# Mutating a nanobody against a Nitrospirota surface-adhesin protein E-like domain

The target is a surface-adhesin protein E-like domain-containing protein from Nitrospirota, possibly just one domain of it.

Target sequence: MHAEWVAVEKNNELAGIMTVYVDPDTIRRKGNLVTMWQLIDFMTMQGGRSPSRFSSTKIQKEFDCAEERLRLLAFTNFWGNMGTGEPSGAYVEGGNWVAVEPDSINQALWEVACNKQ

Starting nanobody (VHH) sequence: QVQLVESGGGLVQPGGSLRLSCAASRSFSIFEIYGWYRQAPGKERESVASHYSDGSTNYADSVKGRFTISRDNAKNTVYLQMNSLKPEDTAVYYCTTLDMLRLEGSWGQGTQVTVSS

Predicted starting complex, target first:
């Protein structure tokens, strides 16, 4: 199976810097809680010196479909664009919950995760 | 959206120094990437320096060894120390943040740096 990244609508502040993608095939549901992976693809190489440089980041978030909130679970940096190349990741275990803000990219992601489209 | 306000620009002779400051309207999170970009008249905007959550930094080749990015979390401020300034450093300098949790980018208003005899 292939990962199928679908671009999320951008706002002007991200244009020319990065594009946010979601992979609907990564959606996993357990009651009102849903996990889903997003990918951040950068226009330019990020990070300090090799090997800590990266061009993309995969982020796993957990969405609460009842309370309209989300949290970060994990992320991994990748040398190549679109999640390709060697991982050089950082790891985060369970962040604090934050509210989904109206008209934000996170609201669009929450709607995909919670099947509210 | 965080508000960013740059200061410290001005006119300086070649070989001189300036320190740019960027005050943020809230505390920086561990999920934010900080940066300085510049744009000279008639040229495309270019990355000058970036500071990442793991403490690593990245610099454009043209400024390595002369410029240093740093931050003071207690003051919610990012700095760019610019030494050994050259006429080709003349540009408007912009402070930026990329909020990886909220998937938002922010830009300051810019501060003019002019290096001339």
């Amino acid at each position: 199976m292939h990962a199928e990244w679908v671009a999320v609508e951008k706002n002007n502040e991200l244009a020319g810097i990065m594009t946010v993608y979601v992979d609907p095939d990564t959606i996993r549901r357990k009651g009102n809680l849903v996990t889903m992976w997003q990918l951040i693809d950068f226009m330019t190489m990020q990070g300090g010196r090799s090997p800590s440089r990266f061009s993309s980041t995969k982020i796993q978030k957990e969405f609460d479909c009842a309370e309209e909130r989300l949290r970060l679970l994990a992320f991994t940096n990748f040398w190549g664009n679109m999640g390709t190349g060697e991982p050089s990741g950082a790891y985060v275990e369970g962040g604090n919950w934050v509210a989904v803000e109206p008209d934000s990219i996170n609201q669009a992601l929450w709607e995909v995760a919670c099947n509210k489209q | 959206q965080v508000q960013l306000v740059e200061s410290g620009g001005g006119l300086v002779q070649p070989g001189g120094s300036l320190r740019l400051s960027c005050a943020a309207s809230r505390s920086f999170s561990i999920f934010e990437i900080y940066g300085w970009y510049r744009q000279a008249p008639g040229k495309e905007r270019e990355s000058v320096a970036s500071h990442y959550s793991d403490g690593s930094t990245n610099y454009a080749d043209s400024v390595k060894g002369r410029f240093t990015i740093s931050r003071d979390n207690a003051k919610n401020t990012v700095y760019l120390q610019m030494n050994s300034l050259k006429p080709e450093d003349t540009a408007v300098y912009y402070c930026t943040t990329l909020d990886m949790l909220r998937l938002e980018g922010s830009w300051g208003q810019g501060t003019q740096v002019t290096v001339s005899s």

At the start, the nanobody's CDR3 lays L98, M100 and L103 on a hydrophobic patch formed by target V20, I40, F42 and I105, while its L101 backbone hydrogen-bonds to target K61 and N106. In CDR1, F31 rests on target L72, and in CDR2, Y52 meets a target loop at Q46, G47 and F54.

Numbering is sequential along each chain, with no antibody scheme, and residues are the nanobody's unless marked as the target's. Every structure and binding effect here is a computational prediction, not a measurement. Each step mutates the template, the best design so far, and is compared with it.

## Step 1: I33L+M100D+G105R

I33L+M100D+G105R is predicted to destabilize the complex, so the starting design remains the template. No reliable pose emerges. M100 normally lies against target I40 and F42, where an aspartate would probably shed water without finding a charged partner.

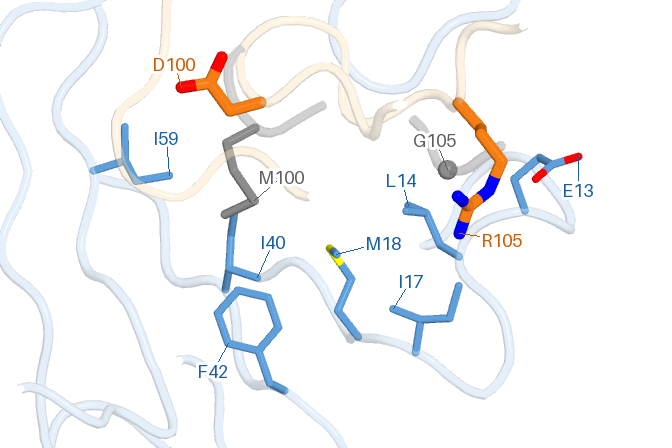
M100D and G105R near target E13, L14, I40 and F42, with old side chains gray, new ones orange and target residues blue. These views use one predicted model apiece and draw its polar contacts as dashes; the text follows the consensus of the predictions, so the two can differ.

## Step 2: I30V+F31M

I30V+F31M gives a better predicted binder and becomes the template. V30 reaches target Y91, whereas I30 had no consistent partner. M31 keeps the contact with target L72 and adds target I59 and F75, perhaps because a flexible chain follows these strands better than a rigid ring. L101 also gains target L70, although Y52 and N58 lose their hydrogen bonds to the target loop.

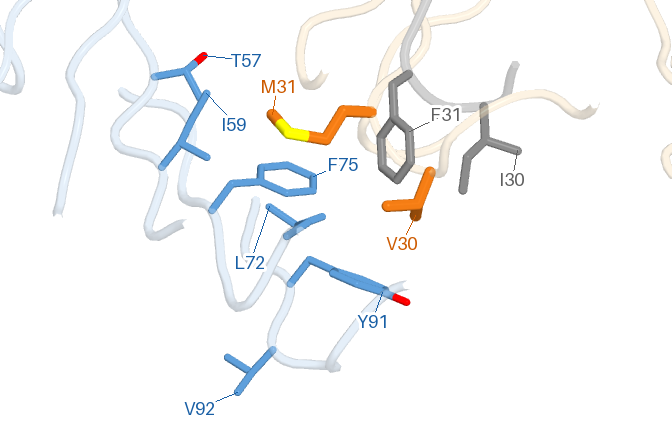
I30V and F31M beside target I59, L72, F75 and Y91.

## Step 3: M31F+Y52M

M31F+Y52M underperforms in silico and is dropped. F31 trades target I59 and F75 for target V92, and M52 leaves target Q46 and G47 for target S52. The pose shifts, taking V30 off target Y91 and M100 off target I40 and F42. The contacts gained elsewhere apparently do not compensate.

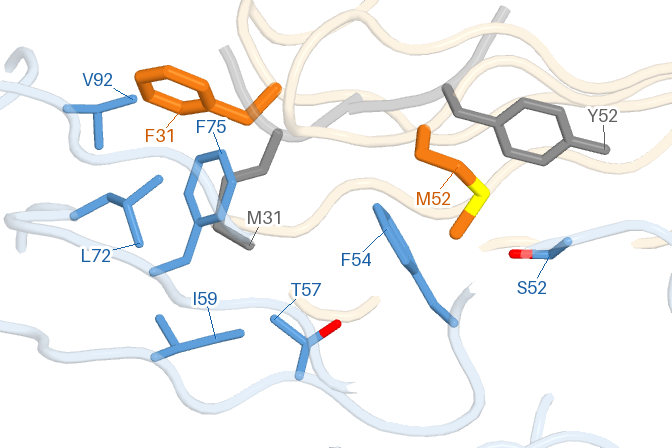
M31F and Y52M with target S52, F54, L72 and V92.

## Step 4: Y52F+D54N+R102L

Y52F+D54N+R102L is expected to hurt, and the template stands. The contacts do not explain why: F52 keeps the tyrosine's packing, L102 keeps the backbone hydrogen bond to target N106, and N54 even adds a hydrogen bond to target S52.

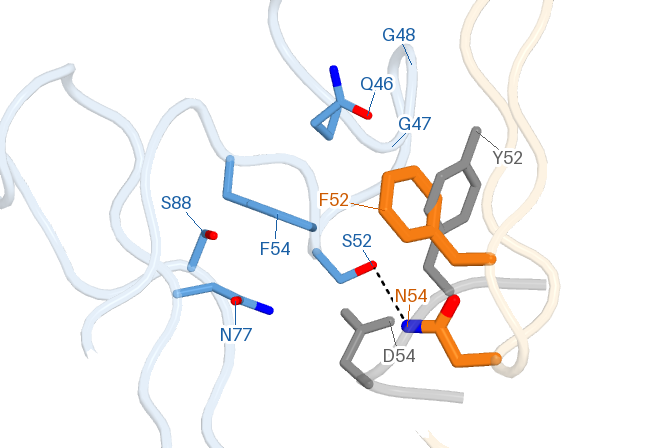
Y52F and D54N near target Q46, G47, S52 and F54.

## Step 5: Y52G+S53E+L103F

With Y52G+S53E+L103F, binding is predicted to diminish sharply, so nothing is kept. The variant cannot be placed reliably. Glycine removes the ring that lay against the target loop, and phenylalanine may fit poorly where L103 met target V20, I40 and I105.

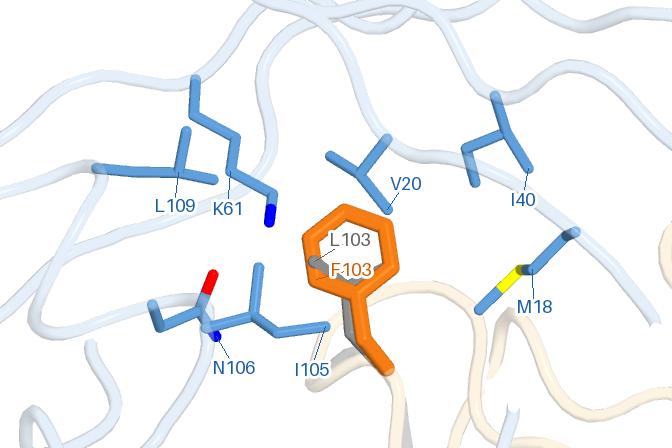
L103F among target V20, I40, K61 and I105.

## Step 6: L98F+L101I+L103A

L98F+L101I+L103A makes a far poorer predicted binder and is discarded. Its pose is uncertain. In the template, L101 nestles against target K61, L70, L72 and V98. Isoleucine branches closer to the backbone and could disturb the hydrogen bonds there, while A103 gives up most of a well-packed side chain.

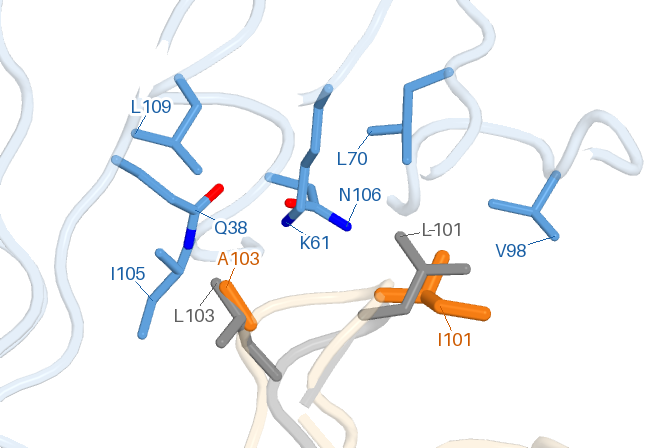
L101I and L103A near target K61, V98, I105 and N106.

## Step 7: V30L+Y52H+S53R

V30L+Y52H+S53R is predicted to destabilize the complex greatly, leaving the template unchanged. Without a dependable pose, any explanation is tentative. S53 only grazes target F75 and N77, and there may be too little room for arginine. Histidine may also reproduce Y52's packing poorly.

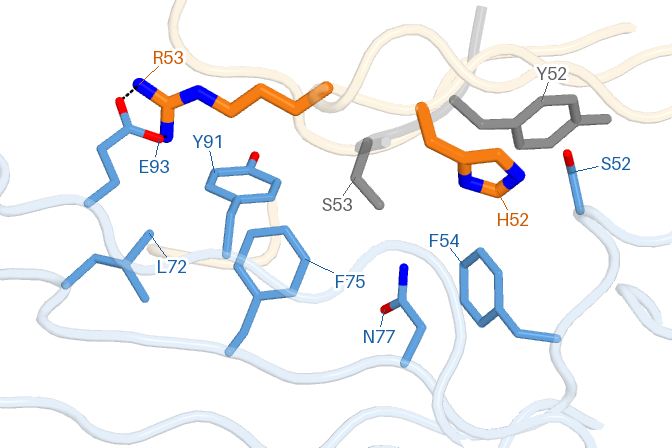
Y52H and S53R beside target F54, F75 and N77.

## Step 8: M31F+S56A+L98I

A poorer predicted binder results from M31F+S56A+L98I, which is set aside. F31 loses target I59, V30 again leaves target Y91, and A56 lacks the hydroxyl that bonded to target S52. New packing of I98 on target L14 and N58 on target G47 seems insufficient to offset this.

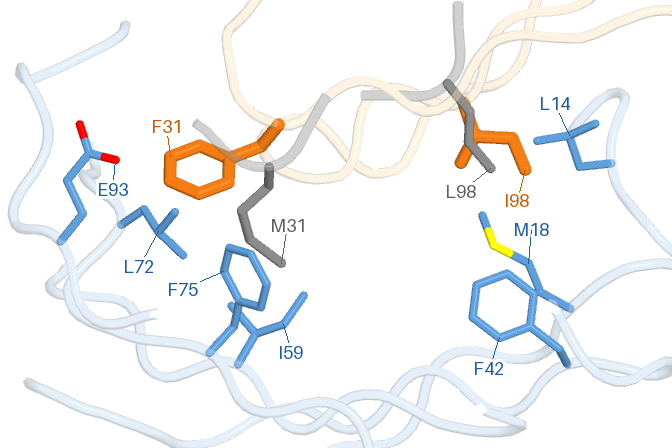
M31F and L98I with target L14, M18, I59, L72 and F75.

## Step 9: V30N+D54E+L103W

In silico, V30N+D54E+L103W underperforms the template, which is retained. Yet N30 hydrogen-bonds to target Y91 and E93, E54 bonds to target N77, and W103 adds target M18 to the leucine's contacts. These gains leave the result unexplained, though polar groups must give up bonds to water to form new ones.

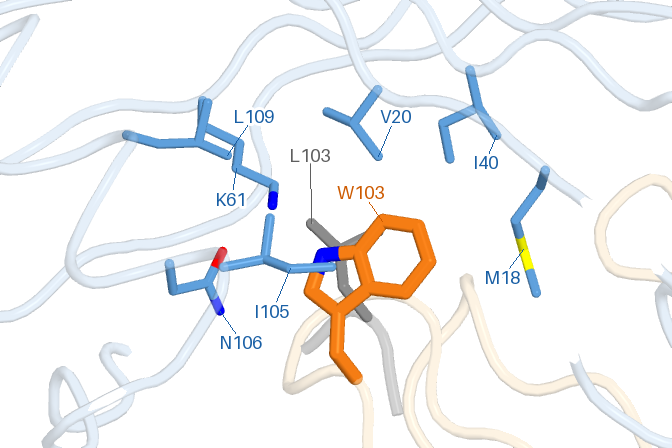
L103W among target M18, V20, I40 and I105.

## Step 10: M31F+Y52S+L103V

M31F+Y52S+L103V is expected to hurt badly and goes no further. No trustworthy pose is found. Shortening both Y52 and L103 plausibly weakens packing on the target loop and the hydrophobic patch at once.

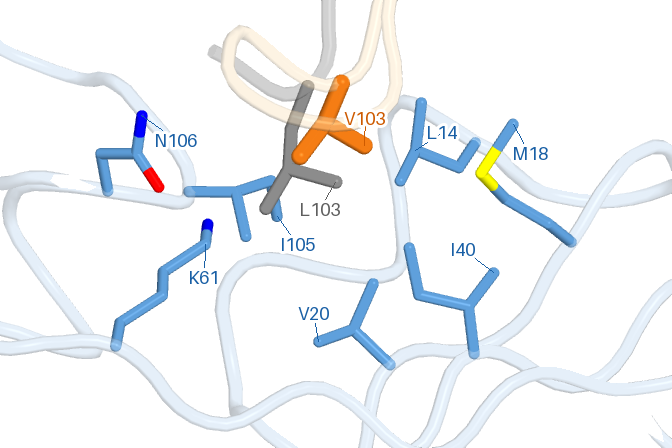
L103V near target V20, I40 and I105.

## Step 11: M31F+R102L+L103D

M31F+R102L+L103D is predicted to diminish binding severely, so the template holds. Aspartate brings a charge to where L103 touched target V20, I40 and I105, but the unresolved pose hides how it is received. Both accompanying mutations have appeared in losing variants, so the blame cannot be assigned.

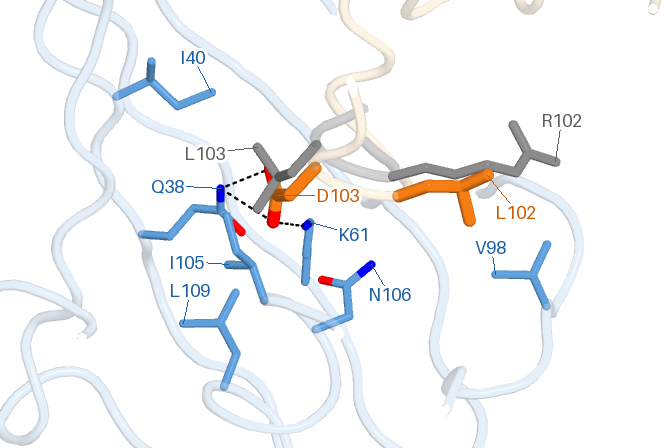
R102L and L103D near target Q38, K61, I105 and N106.

## Step 12: V30W+Y52H+S56N

V30W+Y52H+S56N underperforms by a wide margin in silico and is not kept. The nanobody finds no convincing placement. All three positions had partners: V30 with target Y91, Y52 with the target loop, and S56 with target S52. Altering them together, with much more bulk at position 30, may disrupt the fit.

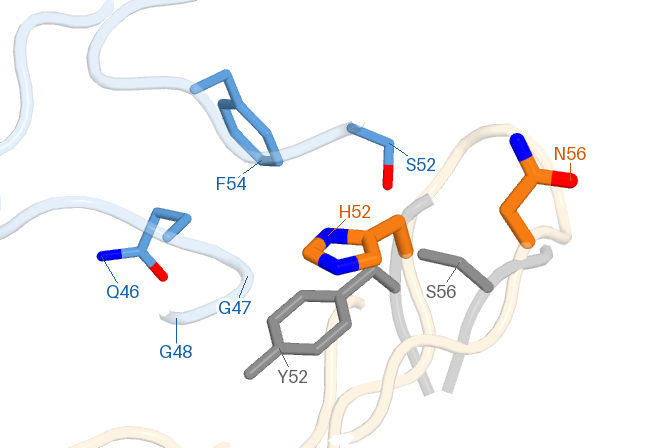
Y52H and S56N beside target Q46, G47, S52 and F54.

## Step 13: M31F+M100R+R102T

The M31F+M100R+R102T variant is a much poorer predicted binder, and the template stays. Its pose is also unsettled. As in step 1, a charge replaces the methionine lying on target I40 and F42. Losses with either sign suggest that position 100 needs a nonpolar side chain.

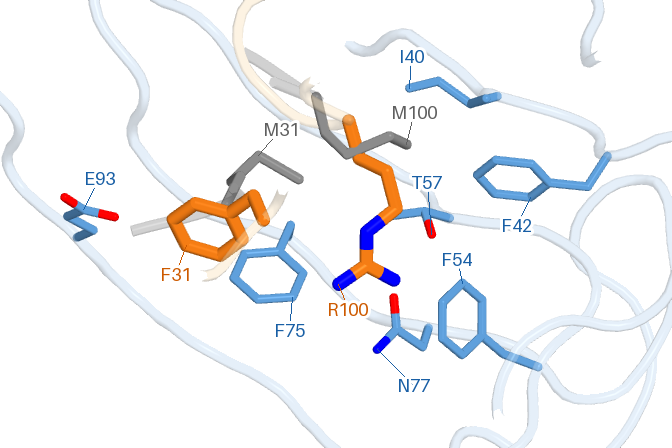
M100R and M31F with target I40, F42 and F75.

## Step 14: S53N+L103D+G105S

S53N+L103D+G105S is predicted to stabilize the complex, and all three mutations enter the template. N53 turns a glancing approach into packing on target F75 and a hydrogen bond to target N77. D103 still touches target V20 and I105 and, though it loses target I40, gains a hydrogen bond to target Q38 and a salt bridge to target K61. S105 stays peripheral, and L101 loses target L70.

The hydrophobic patch thus has polar neighbors that can apparently satisfy a carboxylate. L103D also appeared in step 11, a reminder that a losing combination does not rule out each of its members.

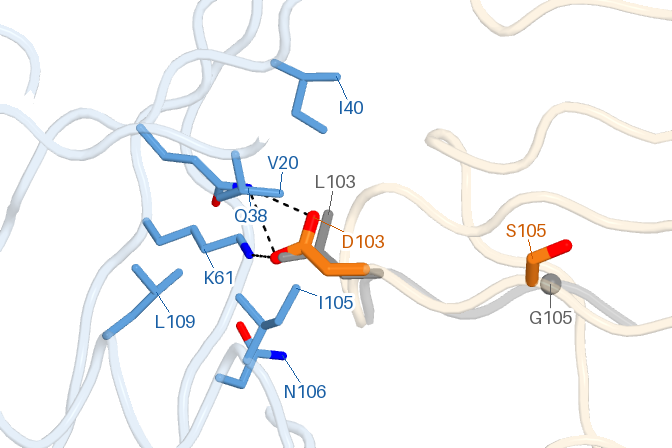
L103D and G105S with target V20, Q38, K61 and I105.

## Step 15: D54A+L98P+S105E

D54A+L98P+S105E is expected to hurt greatly, so the step 14 template remains. No credible pose results. L98 had rested on target I17 and M18, and proline, which restricts the backbone and lacks an amide hydrogen, may distort CDR3. The other two positions made only faint contact.

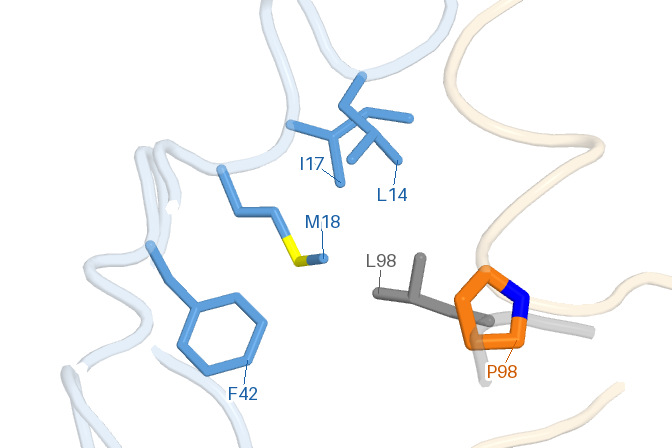
L98P, laid onto the template's pose, near target L14, I17, M18 and F42.

## Step 16: I33L+Y52N+M100L

I33L+Y52N+M100L is predicted to boost binding and is carried forward. The pose shifts. Position 33 moves from target F42 to target F54, and N52 replaces aromatic packing with hydrogen bonds to target S50 and S52. L100 sits on target T57, I59 and F75 instead of target I40 and F42, and its backbone bonds to target K61.

The framework gains contacts too: E46 forms a salt bridge with target R49, and S47 meets target G48 and R49. These gains seem to outweigh CDR1's loss of target Y91, I59 and L72, though no single mutation can be credited.

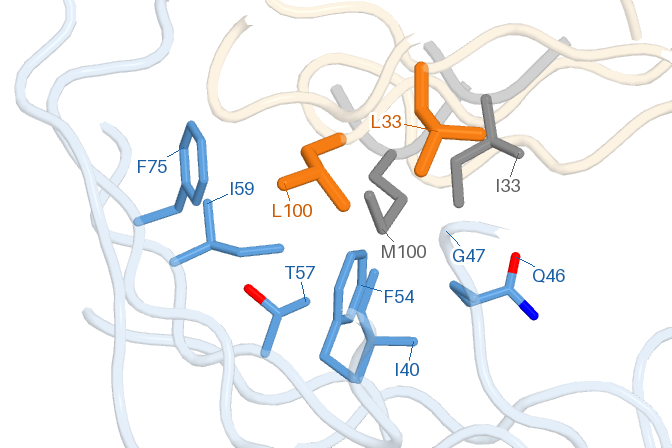
M100L and I33L among target F54, T57, I59 and F75.

## The resulting design

The best design is that of step 16, a far better predicted binder than the start, with a confidently modelled interface. It carries I30V+F31M+I33L+Y52N+S53N+M100L+L103D+G105S.

Final sequence: QVQLVESGGGLVQPGGSLRLSCAASRSFSVMELYGWYRQAPGKERESVASHNNDGSTNYADSVKGRFTISRDNAKNTVYLQMNSLKPEDTAVYYCTTLDLLRDESSWGQGTQVTVSS

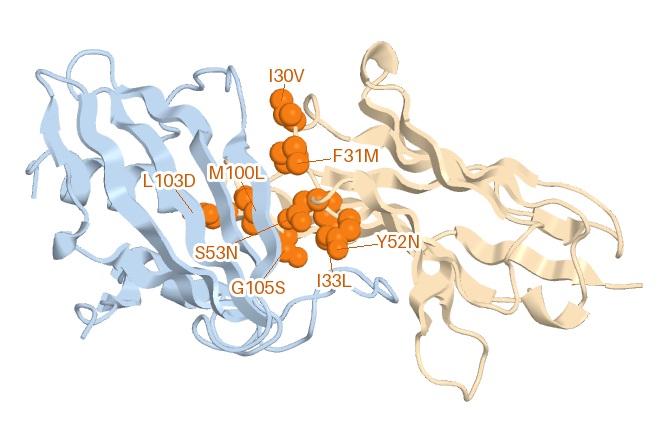
The whole final complex, with the target pale blue, the nanobody pale orange and side chains that differ from the start as orange spheres.

## What this target wants from a binder

The predictions favor a CDR3 that pairs nonpolar packing with well-placed polar bonds. Leucines at 98, 100 and 101 cover target F42, F54, I59, L72, F75 and V98, while the backbone bonds to target K61 and N106. At 103, aspartate is favored when it can reach target Q38 and K61.

In CDR2, they favor compact hydrogen-bonding side chains: N52, D54 and N58 for target S50 and S52, and N53 for target N77. Nonpolar M31 and L33 add packing on target F75 and F54, and acidic E46 in the framework complements target R49.

The predictions disfavor combinations with a charge at 100, phenylalanine at 31, proline at 98, a long charged residue at 53, or an aromatic or smaller nonpolar replacement for leucine at 103. Because the mutations always came in groups, each preference is an inference that may depend on its neighbors and on the pose.